Designing a minibinder against CmtR

The starting design is a helical minibinder of 87 residues that sits against the HTH-type transcriptional regulator CmtR, mainly through its fourth helix. All structures and binding effects here are computed, not measured, and may be mistaken.

Target sequence: MLTLAADIEVLARFGRALADPIRCRILLTLREAPAYPADLAEALQISRTRLSNHLACLRDCGLVVTVPDGRRSRYELADERLGHALDDLRAAVVAVDADRTCPDADEKECC

Starting binder sequence: SEEELYDEAERYLDRVNEIGDESVEEAGEYVREIHEEFRRRRGDSDVDRLMQRFLEKAVALLNAGNDDDVLMAAHDFRKELRRLRNQ

The predicted pose of the binder on its target:
Amino acid sequence: MLTLAADIEVLARFGRALADPIRCRILLTLREAPAYPADLAEALQISRTRLSNHLACLRDCGLVVTVPDGRRSRYELADERLGHALDDLRAAVVAVDADRTCPDADEKECC
Amino acid sequence: SEEELYDEAERYLDRVNEIGDESVEEAGEYVREIHEEFRRRRGDSDVDRLMQRFLEKAVALLNAGNDDDVLMAAHDFRKELRRLRNQ
């Protein structure tokens, strides 16, 4: 039961991290390839400041990591299994009515 | 006042973000300017010490040519500043 309680807490934390559409777009973009912050901001059409805020949250929640690349930092998914989980979540959600909303969804910043 | 120190720190961070949205290079130049100013102040409040830690980290990133991570450092600093304010 302690193991189940810990798993529940971990899942809830990741759920809070995924509750923002911009963070989901970042994760799906990184699923395809590692990226530098400037390129992510351009691809997602958001300001560098908004991107930095979301990347910090994802890093602190353990969903992305930085990889040094000379004098720059490249971002990647923290684990390849996360990429597979995102694929499965997308497939399950597409099979469900897109107009469905989660009651009492909490969109507060995770970290 | 202490409240004025927090408001000032927030204003500096707002300016860093505002400038950085237009030019990361110019944001870096502004950060170096703030760093020089705070070195001269020699303030000893908790806000001054936290600001000095941020500025040292940000300048180190700039010296290494890593301008993108300066905005991440600014985000982390604002978060810690607000925690300090709420104590």
């Amino acid at each position: 039961m302690l193991t189940l309680a810990a798993d529940i807490e971990v899942l809830a934390r990741f759920g809070r991290a995924l509750a923002d559409p911009i963070r989901c777009r970042i994760l799906l973009t990184l699923r395809e390839a590692p990226a530098y912050p400037a390129d992510l901001a351009e691809a997602l059409q958001i300001s560098r400041t908004r991107l930095s805020n979301h990347l910090a949250c994802l890093r602190d929640c353990g969903l992305v990591v930085t990889v040094p690349d000379g004098r720059r930092s490249r971002y990647e998914l923290a684990d390849e299994r996360l990429g597979h989980a995102l694929d499965d979540l997308r497939a399950a959600v597409v099979a469900v009515d897109a107009d469905r909303t989660c009651p009492d969804a909490d969109e507060k910043e995770c970290c | 006042s202490e409240e004025e120190l927090y408001d000032e720190a927030e204003r500096y961070l707002d300016r860093v973000n505002e400038i950085g949205d237009e030019s990361v290079e110019e944001a870096g130049e502004y950060v170096r300017e703030i760093h020089e100013e705070f070195r001269r102040r020699r303030g000893d409040s908790d806000v001054d010490r936290l600001m000095q830690r941020f500025l040292e980290k940000a300048v180190a990133l700039l010296n290494a040519g890593n301008d993108d991570d300066v905005l991440m450092a600014a985000h982390d600093f604002r978060k810690e500043l607000r925690r300090l304010r709420n104590q």

Along binder helix 4, Asp68 touches target Pro37 and forms a salt bridge with Arg48, against which binder Leu71 also rests. Binder Met72 lies among target Ser52, Leu55, Ala56 and Tyr75. Binder Asp69 and His75 hydrogen-bond to target Ser73 and Asn53, respectively, while binder Asp76 and Lys79 pair with target Arg59 and Asp60. Elsewhere, binder Asn17, Asp21 and Val24 meet the target from Ser47 to Thr49, and binder Ala64 and Asn66 reach target Arg71.

Trial 1. Would L71F/H75Y hurt the binder's modelled grip on the target?

Prediction: No, it is expected to improve it. Binder position 71 trades leucine's contact with target Arg48 for a phenyl ring against Thr49. Binder Tyr75 lies against target Asn53 and Ala56, without histidine's hydrogen bond, and some contacts with target Arg71 lapse. The larger rings may cover the surface better, though this trial cannot divide the credit. Both substitutions enter the running best.

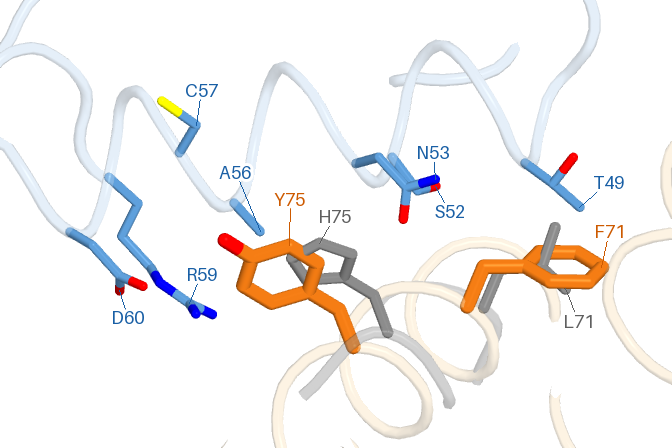
L71F/H75Y near target Thr49, Asn53 and Ala56, with old side chains gray, new ones orange and target residues blue. In every panel, a dashed line is a polar contact in that particular model; the discussion ignores those that don't recur across predictions.

Trial 2. How would you characterise the effect of D21Y?

Prediction: Unfavourable, as computed binding suffers. Binder Asp21 hydrogen-bonds to target Ser47 and Thr49, whereas the tyrosine variant cannot be placed reliably. A compact carboxylate probably suits these hydroxyl-bearing residues better than a bulky ring.

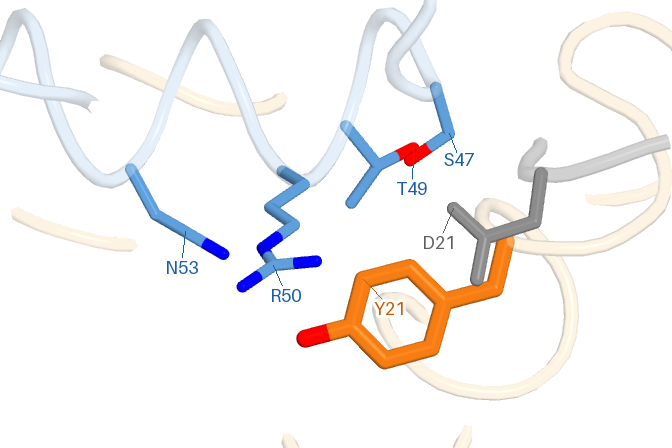
D21Y beside target Ser47, Thr49 and Arg50.

Trial 3. In which direction does predicted affinity move with F71S/M72F?

Prediction: Downward. The variant's position is uncertain. Serine removes the ring that rests on target Thr49, and a rigid phenylalanine may fit poorly where flexible methionine lies against target Leu55 and Ala56. Either could be responsible.

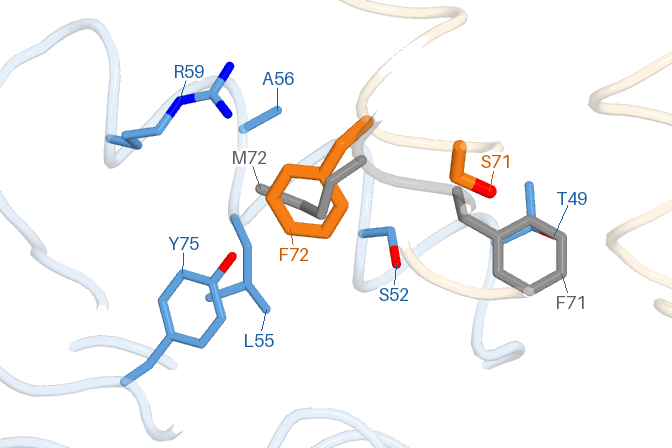
F71S/M72F with target Thr49, Ser52, Leu55 and Tyr75.

Trial 4. Which is expected to bind more strongly, Y12F/M72P or the running best?

Prediction: The running best, by a wide margin. Binder Tyr12 has no lasting target contact, while Met72 is central to the interface. No dependable arrangement emerges, but proline is the likelier culprit, since it removes methionine's reach and tends to disrupt helices.

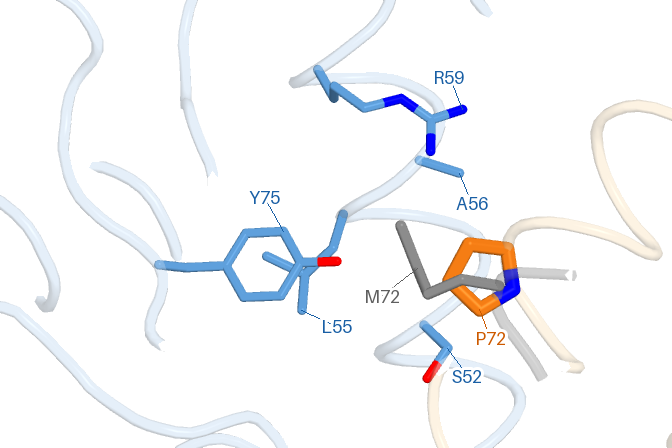
M72P with target Ser52, Leu55, Ala56 and Tyr75.

Trial 5. Is D67A/D76F a neutral change?

Prediction: No, it is highly detrimental to modelled binding. Binder Asp67 has no steady partner, but Asp76 pairs with target Arg59, close to the negative Asp60. Losing that salt bridge may outweigh any relief from repulsion, although the variant's geometry is unresolved and the two effects cannot be separated.

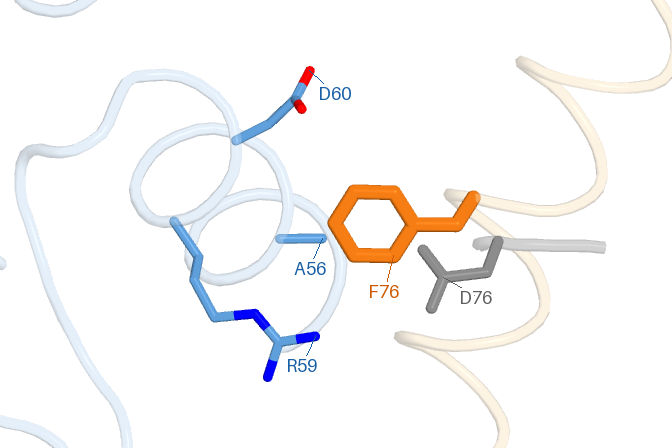
D76F near target Ala56, Arg59 and Asp60.

Trial 6. What is the verdict on N66Q?

Prediction: Neutral, with computed binding about the same. In this binder loop, either amide hydrogen-bonds to the backbone of target Arg71. The longer glutamine also leans on that residue, to no evident benefit, so Asn66 stays.

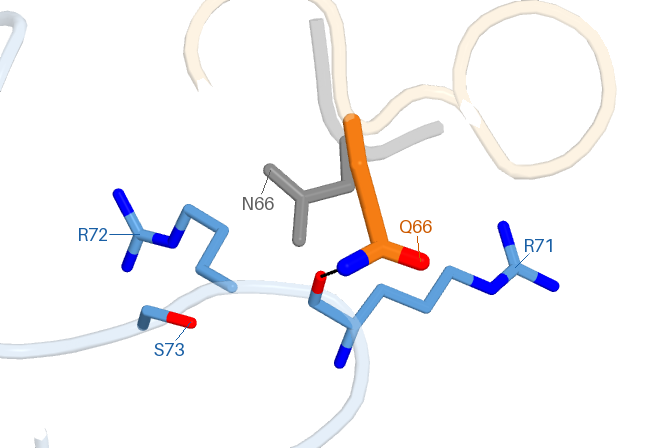
N66Q beside target Arg71, Arg72 and Ser73.

Trial 7. Would F71T/Y75L hurt the binder's modelled hold on CmtR?

Prediction: Yes, it is expected to weaken it greatly. The binder gives up the rings that cover target Thr49, Asn53 and Ala56, and no clear binding arrangement remains. Smaller side chains may cover this surface poorly, and threonine is also less suited to a helix.

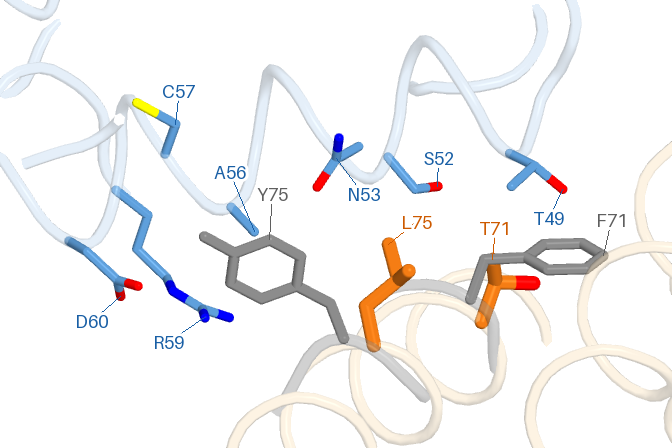
F71T/Y75L with target Thr49, Asn53 and Ala56.

Trial 8. How would you describe the effect of K79E?

Prediction: Unfavourable, with weaker binding expected. Binder Lys79 forms a salt bridge with target Asp60. Glutamate's placement is uncertain, but reversing the charge plausibly turns attraction into repulsion.

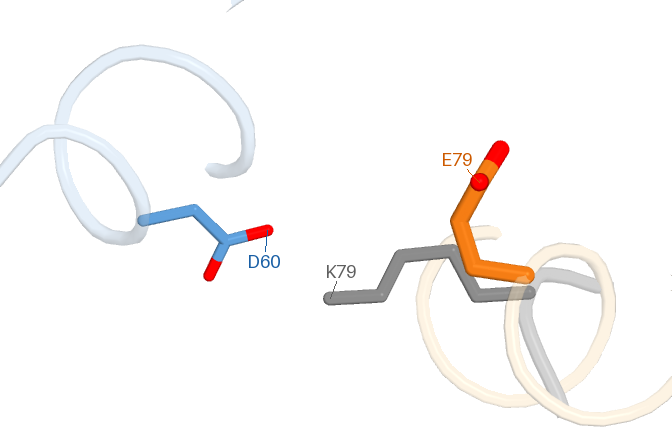
K79E opposite target Asp60.

Trial 9. Which way does predicted affinity move with D68Y?

Prediction: Sharply downward. Binder Asp68 touches target Pro37 and pairs with Arg48, while the variant has no trustworthy fit. Tyrosine removes the charge, and its long, hydroxyl-tipped ring may be hard to accommodate.

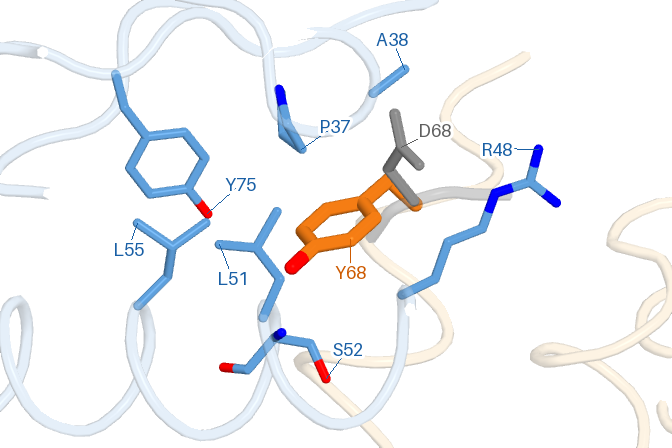
D68Y near target Pro37, Ala38 and Arg48.

Trial 10. How does D68F/Y75H rank against the running best?

Prediction: They look equivalent in computed binding. Binder Phe68 loses the salt bridge to target Arg48 but spreads across Pro37, Leu51, Ser52, Leu55 and Tyr75 of the target. Binder His75 keeps target Ala56 but loses Asn53, and binder Asn66 gains a hydrogen bond to target Ser73. The new contacts may offset the losses. Neither substitution is kept.

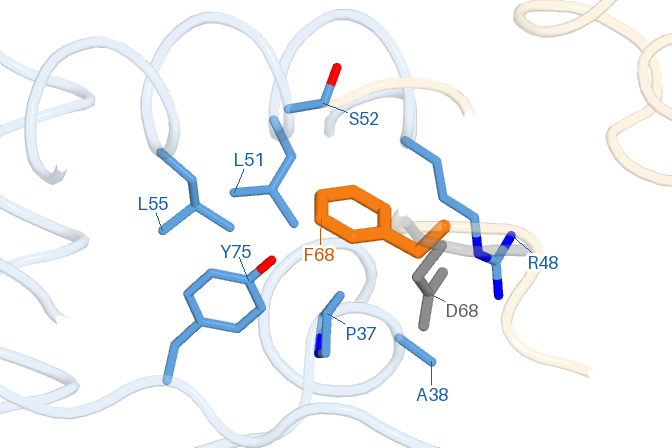
D68F among target Pro37, Leu51, Ser52, Leu55 and Tyr75.

Trial 11. Is A64I neutral as far as predicted binding goes?

Prediction: No, it is beneficial. On binder helix 3, Ala64 only grazes target Arg71, whereas isoleucine rests against it, and binder Asp68 gains contact with target Ala38. Arginine has a hydrocarbon stem beneath its charged tip, which a larger nonpolar side chain may exploit. Ile64 joins the running best.

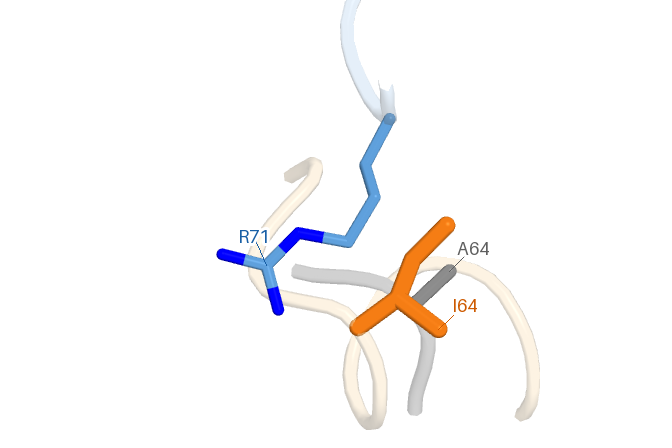
A64I beside target Arg71.

Trial 12. What is the verdict on F71L?

Prediction: Unfavourable, with weaker modelled binding. In the running best, binder Phe71 now touches both Arg48 and Thr49 of the target. Leucine reaches both too, but binder Asp68 loses a salt bridge to target Arg72. This isolated reversal supports a role for the ring, perhaps in seating the helix.

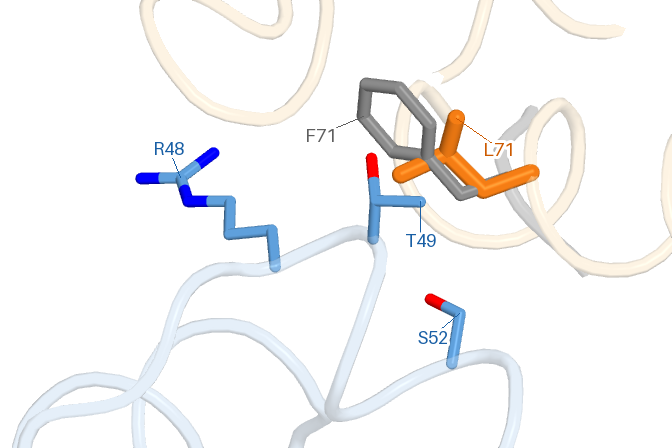
F71L with target Arg48, Thr49 and Ser52.

Trial 13. Would D68L/M72Q loosen the binder's modelled grip?

Prediction: Yes, much weaker binding is expected. Binder Asp68 now pairs with target Arg48 and Arg72 and hydrogen-bonds to the backbone of Ala38, none of which a leucine side chain can do. Glutamine brings a polar amide to methionine's largely nonpolar site. Both may contribute, though the new contacts cannot be established.

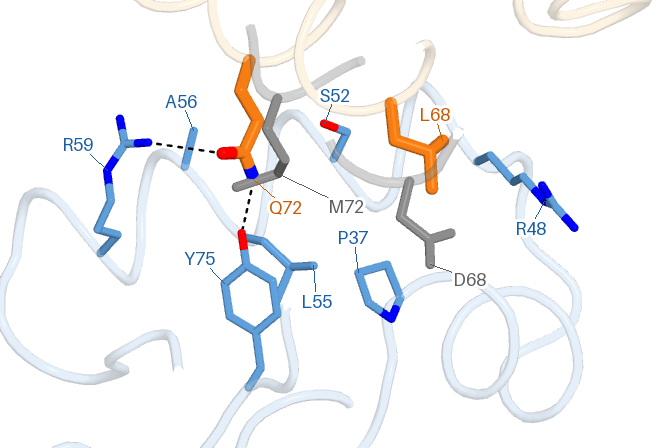
D68L/M72Q with target Pro37, Arg48, Leu55 and Tyr75.

Trial 14. How would you characterise D68Y now that the binder carries Ile64?

Prediction: Very unfavourable, as computed binding again falls steeply. Tyrosine lies against target Arg48 but forfeits aspartate's salt bridges and backbone hydrogen bond. Binder Ile64 leaves target Arg71, and binder Asp21 exchanges target Ser47 for the backbone of Thr49, suggesting a shift across the interface.

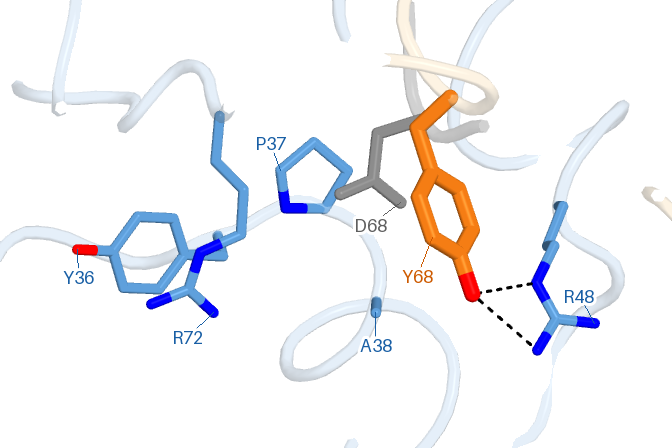
D68Y near target Pro37, Ala38, Arg48 and Arg72.

Trial 15. Where does predicted affinity go with D68M?

Prediction: Downward. Methionine touches target Pro37 and Arg48 without aspartate's polar bonds, and binder Ile64 again loses target Arg71. Its flexibility may explain why it costs less than tyrosine.

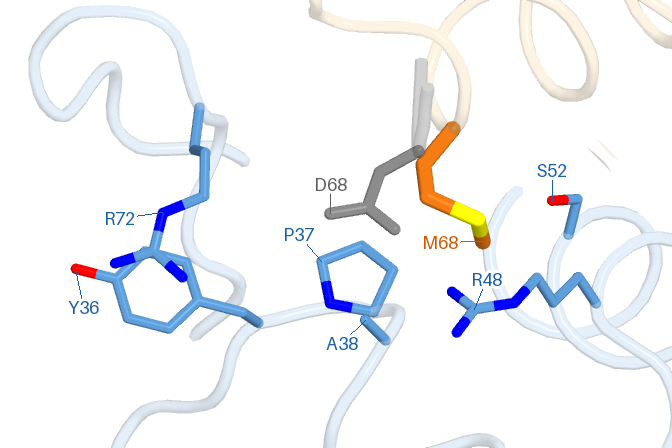
D68M near target Pro37, Ala38, Arg48 and Arg72.

Trial 16. Which is expected to bind more strongly, I64V/N66I or the running best?

Prediction: The running best. The shorter binder Val64 scarcely reaches target Arg71, and binder Ile66 touches that residue but cannot make asparagine's hydrogen bond to its backbone. Binder Asn17 and Asp68 also lose target Thr49 and Ala38, respectively. Either substitution could account for the decline.

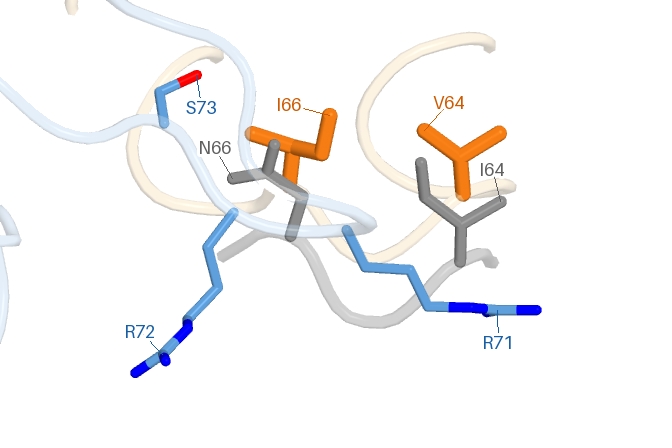
I64V/N66I beside target Arg71, Arg72 and Ser73.

Trial 17. Is Y75K a neutral change?

Prediction: No, it is severely detrimental to computed binding. Binder Tyr75 covers target Asn53 and Ala56, while the lysine variant finds no well-defined placement. A flexible, charged chain probably replaces the flat ring poorly, and nearby target Arg59 might repel it.

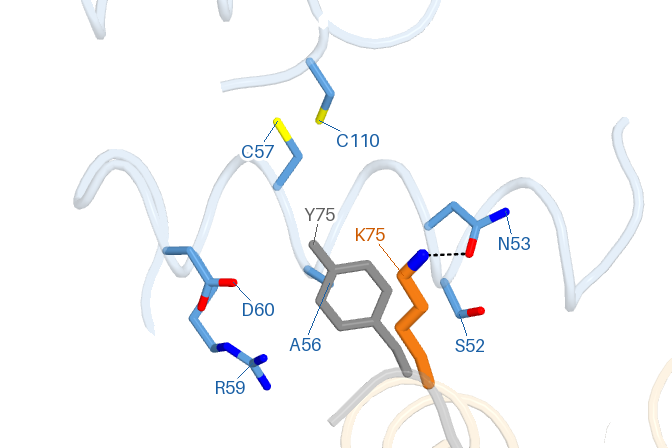
Y75K with target Asn53, Ala56, Arg59 and Asp60.

Trial 18. What is the verdict on D67I?

Prediction: Very favourable, with far stronger binding expected. The contacts do not explain it. Both residues on binder helix 4 merely brush target Arg48, and binder Asn17, Asp21 and Asp68 each lose some contact. Isoleucine might help the binder's own packing, or remove repulsion from its neighbours Asp68 and Asp69. Ile67 is carried forward.

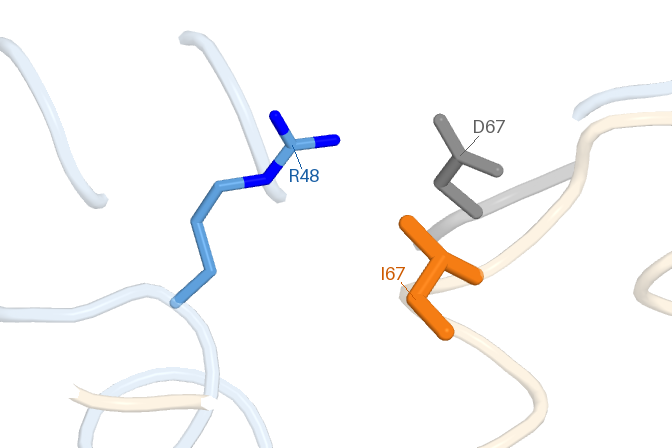
D67I near target Arg48.

Trial 19. Would G20N/I64T hurt the binder's modelled grip?

Prediction: Yes, it is expected to weaken it greatly. On binder helix 1, Asn20 hydrogen-bonds to target Thr49, which glycine hardly reaches, but binder Asp21 loses its bonds to target Ser47 and Thr49. Binder Val24 leaves target Arg48, and binder Thr64 only skims target Arg71. The new bond may displace a better network, though the loss of isoleucine could matter as much.

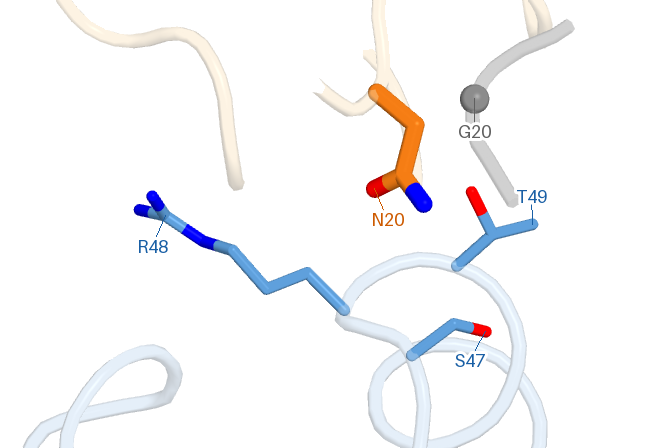
G20N beside target Ser47, Arg48 and Thr49.

The overall best design carries A64I/D67I/L71F/H75Y. It is predicted to bind far better than the start, and its interface is modelled with confidence.

Final binder sequence: SEEELYDEAERYLDRVNEIGDESVEEAGEYVREIHEEFRRRRGDSDVDRLMQRFLEKAVALLNIGNIDDVFMAAYDFRKELRRLRNQ

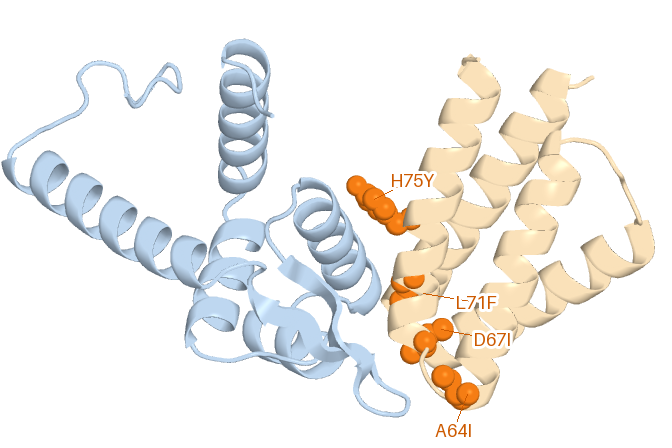
The whole final complex, with the target pale blue, the binder pale orange and the side chains changed by A64I/D67I/L71F/H75Y as orange spheres.

Against CmtR, the predictions favour an interface built on binder helix 4. At its centre are Phe71 against target Arg48 and Thr49, Met72 against the patch around target Leu55, and a ring at position 75 over target Ala56. Methionine is only ever replaced alongside another substitution, so its importance is inferred. The predictions also favour isoleucine at binder position 64, long enough to reach target Arg71, and at 67, for reasons the contacts leave open.

Around this centre they favour matched polar partners: binder Asp21 for target Ser47 and Thr49, an amide at binder position 66 for the backbone of target Arg71, and binder Asp68, Asp76 and Lys79 for target Arg48, Arg59 and Asp60, respectively. Phenylalanine is the only tested replacement for Asp68 that breaks even, and it is tried only with Y75H. On the binder, the predictions argue against tyrosine at 21 or 68, methionine at 68, smaller side chains at 71, lysine at 75, a reversed charge at 79 and, probably, proline within helix 4.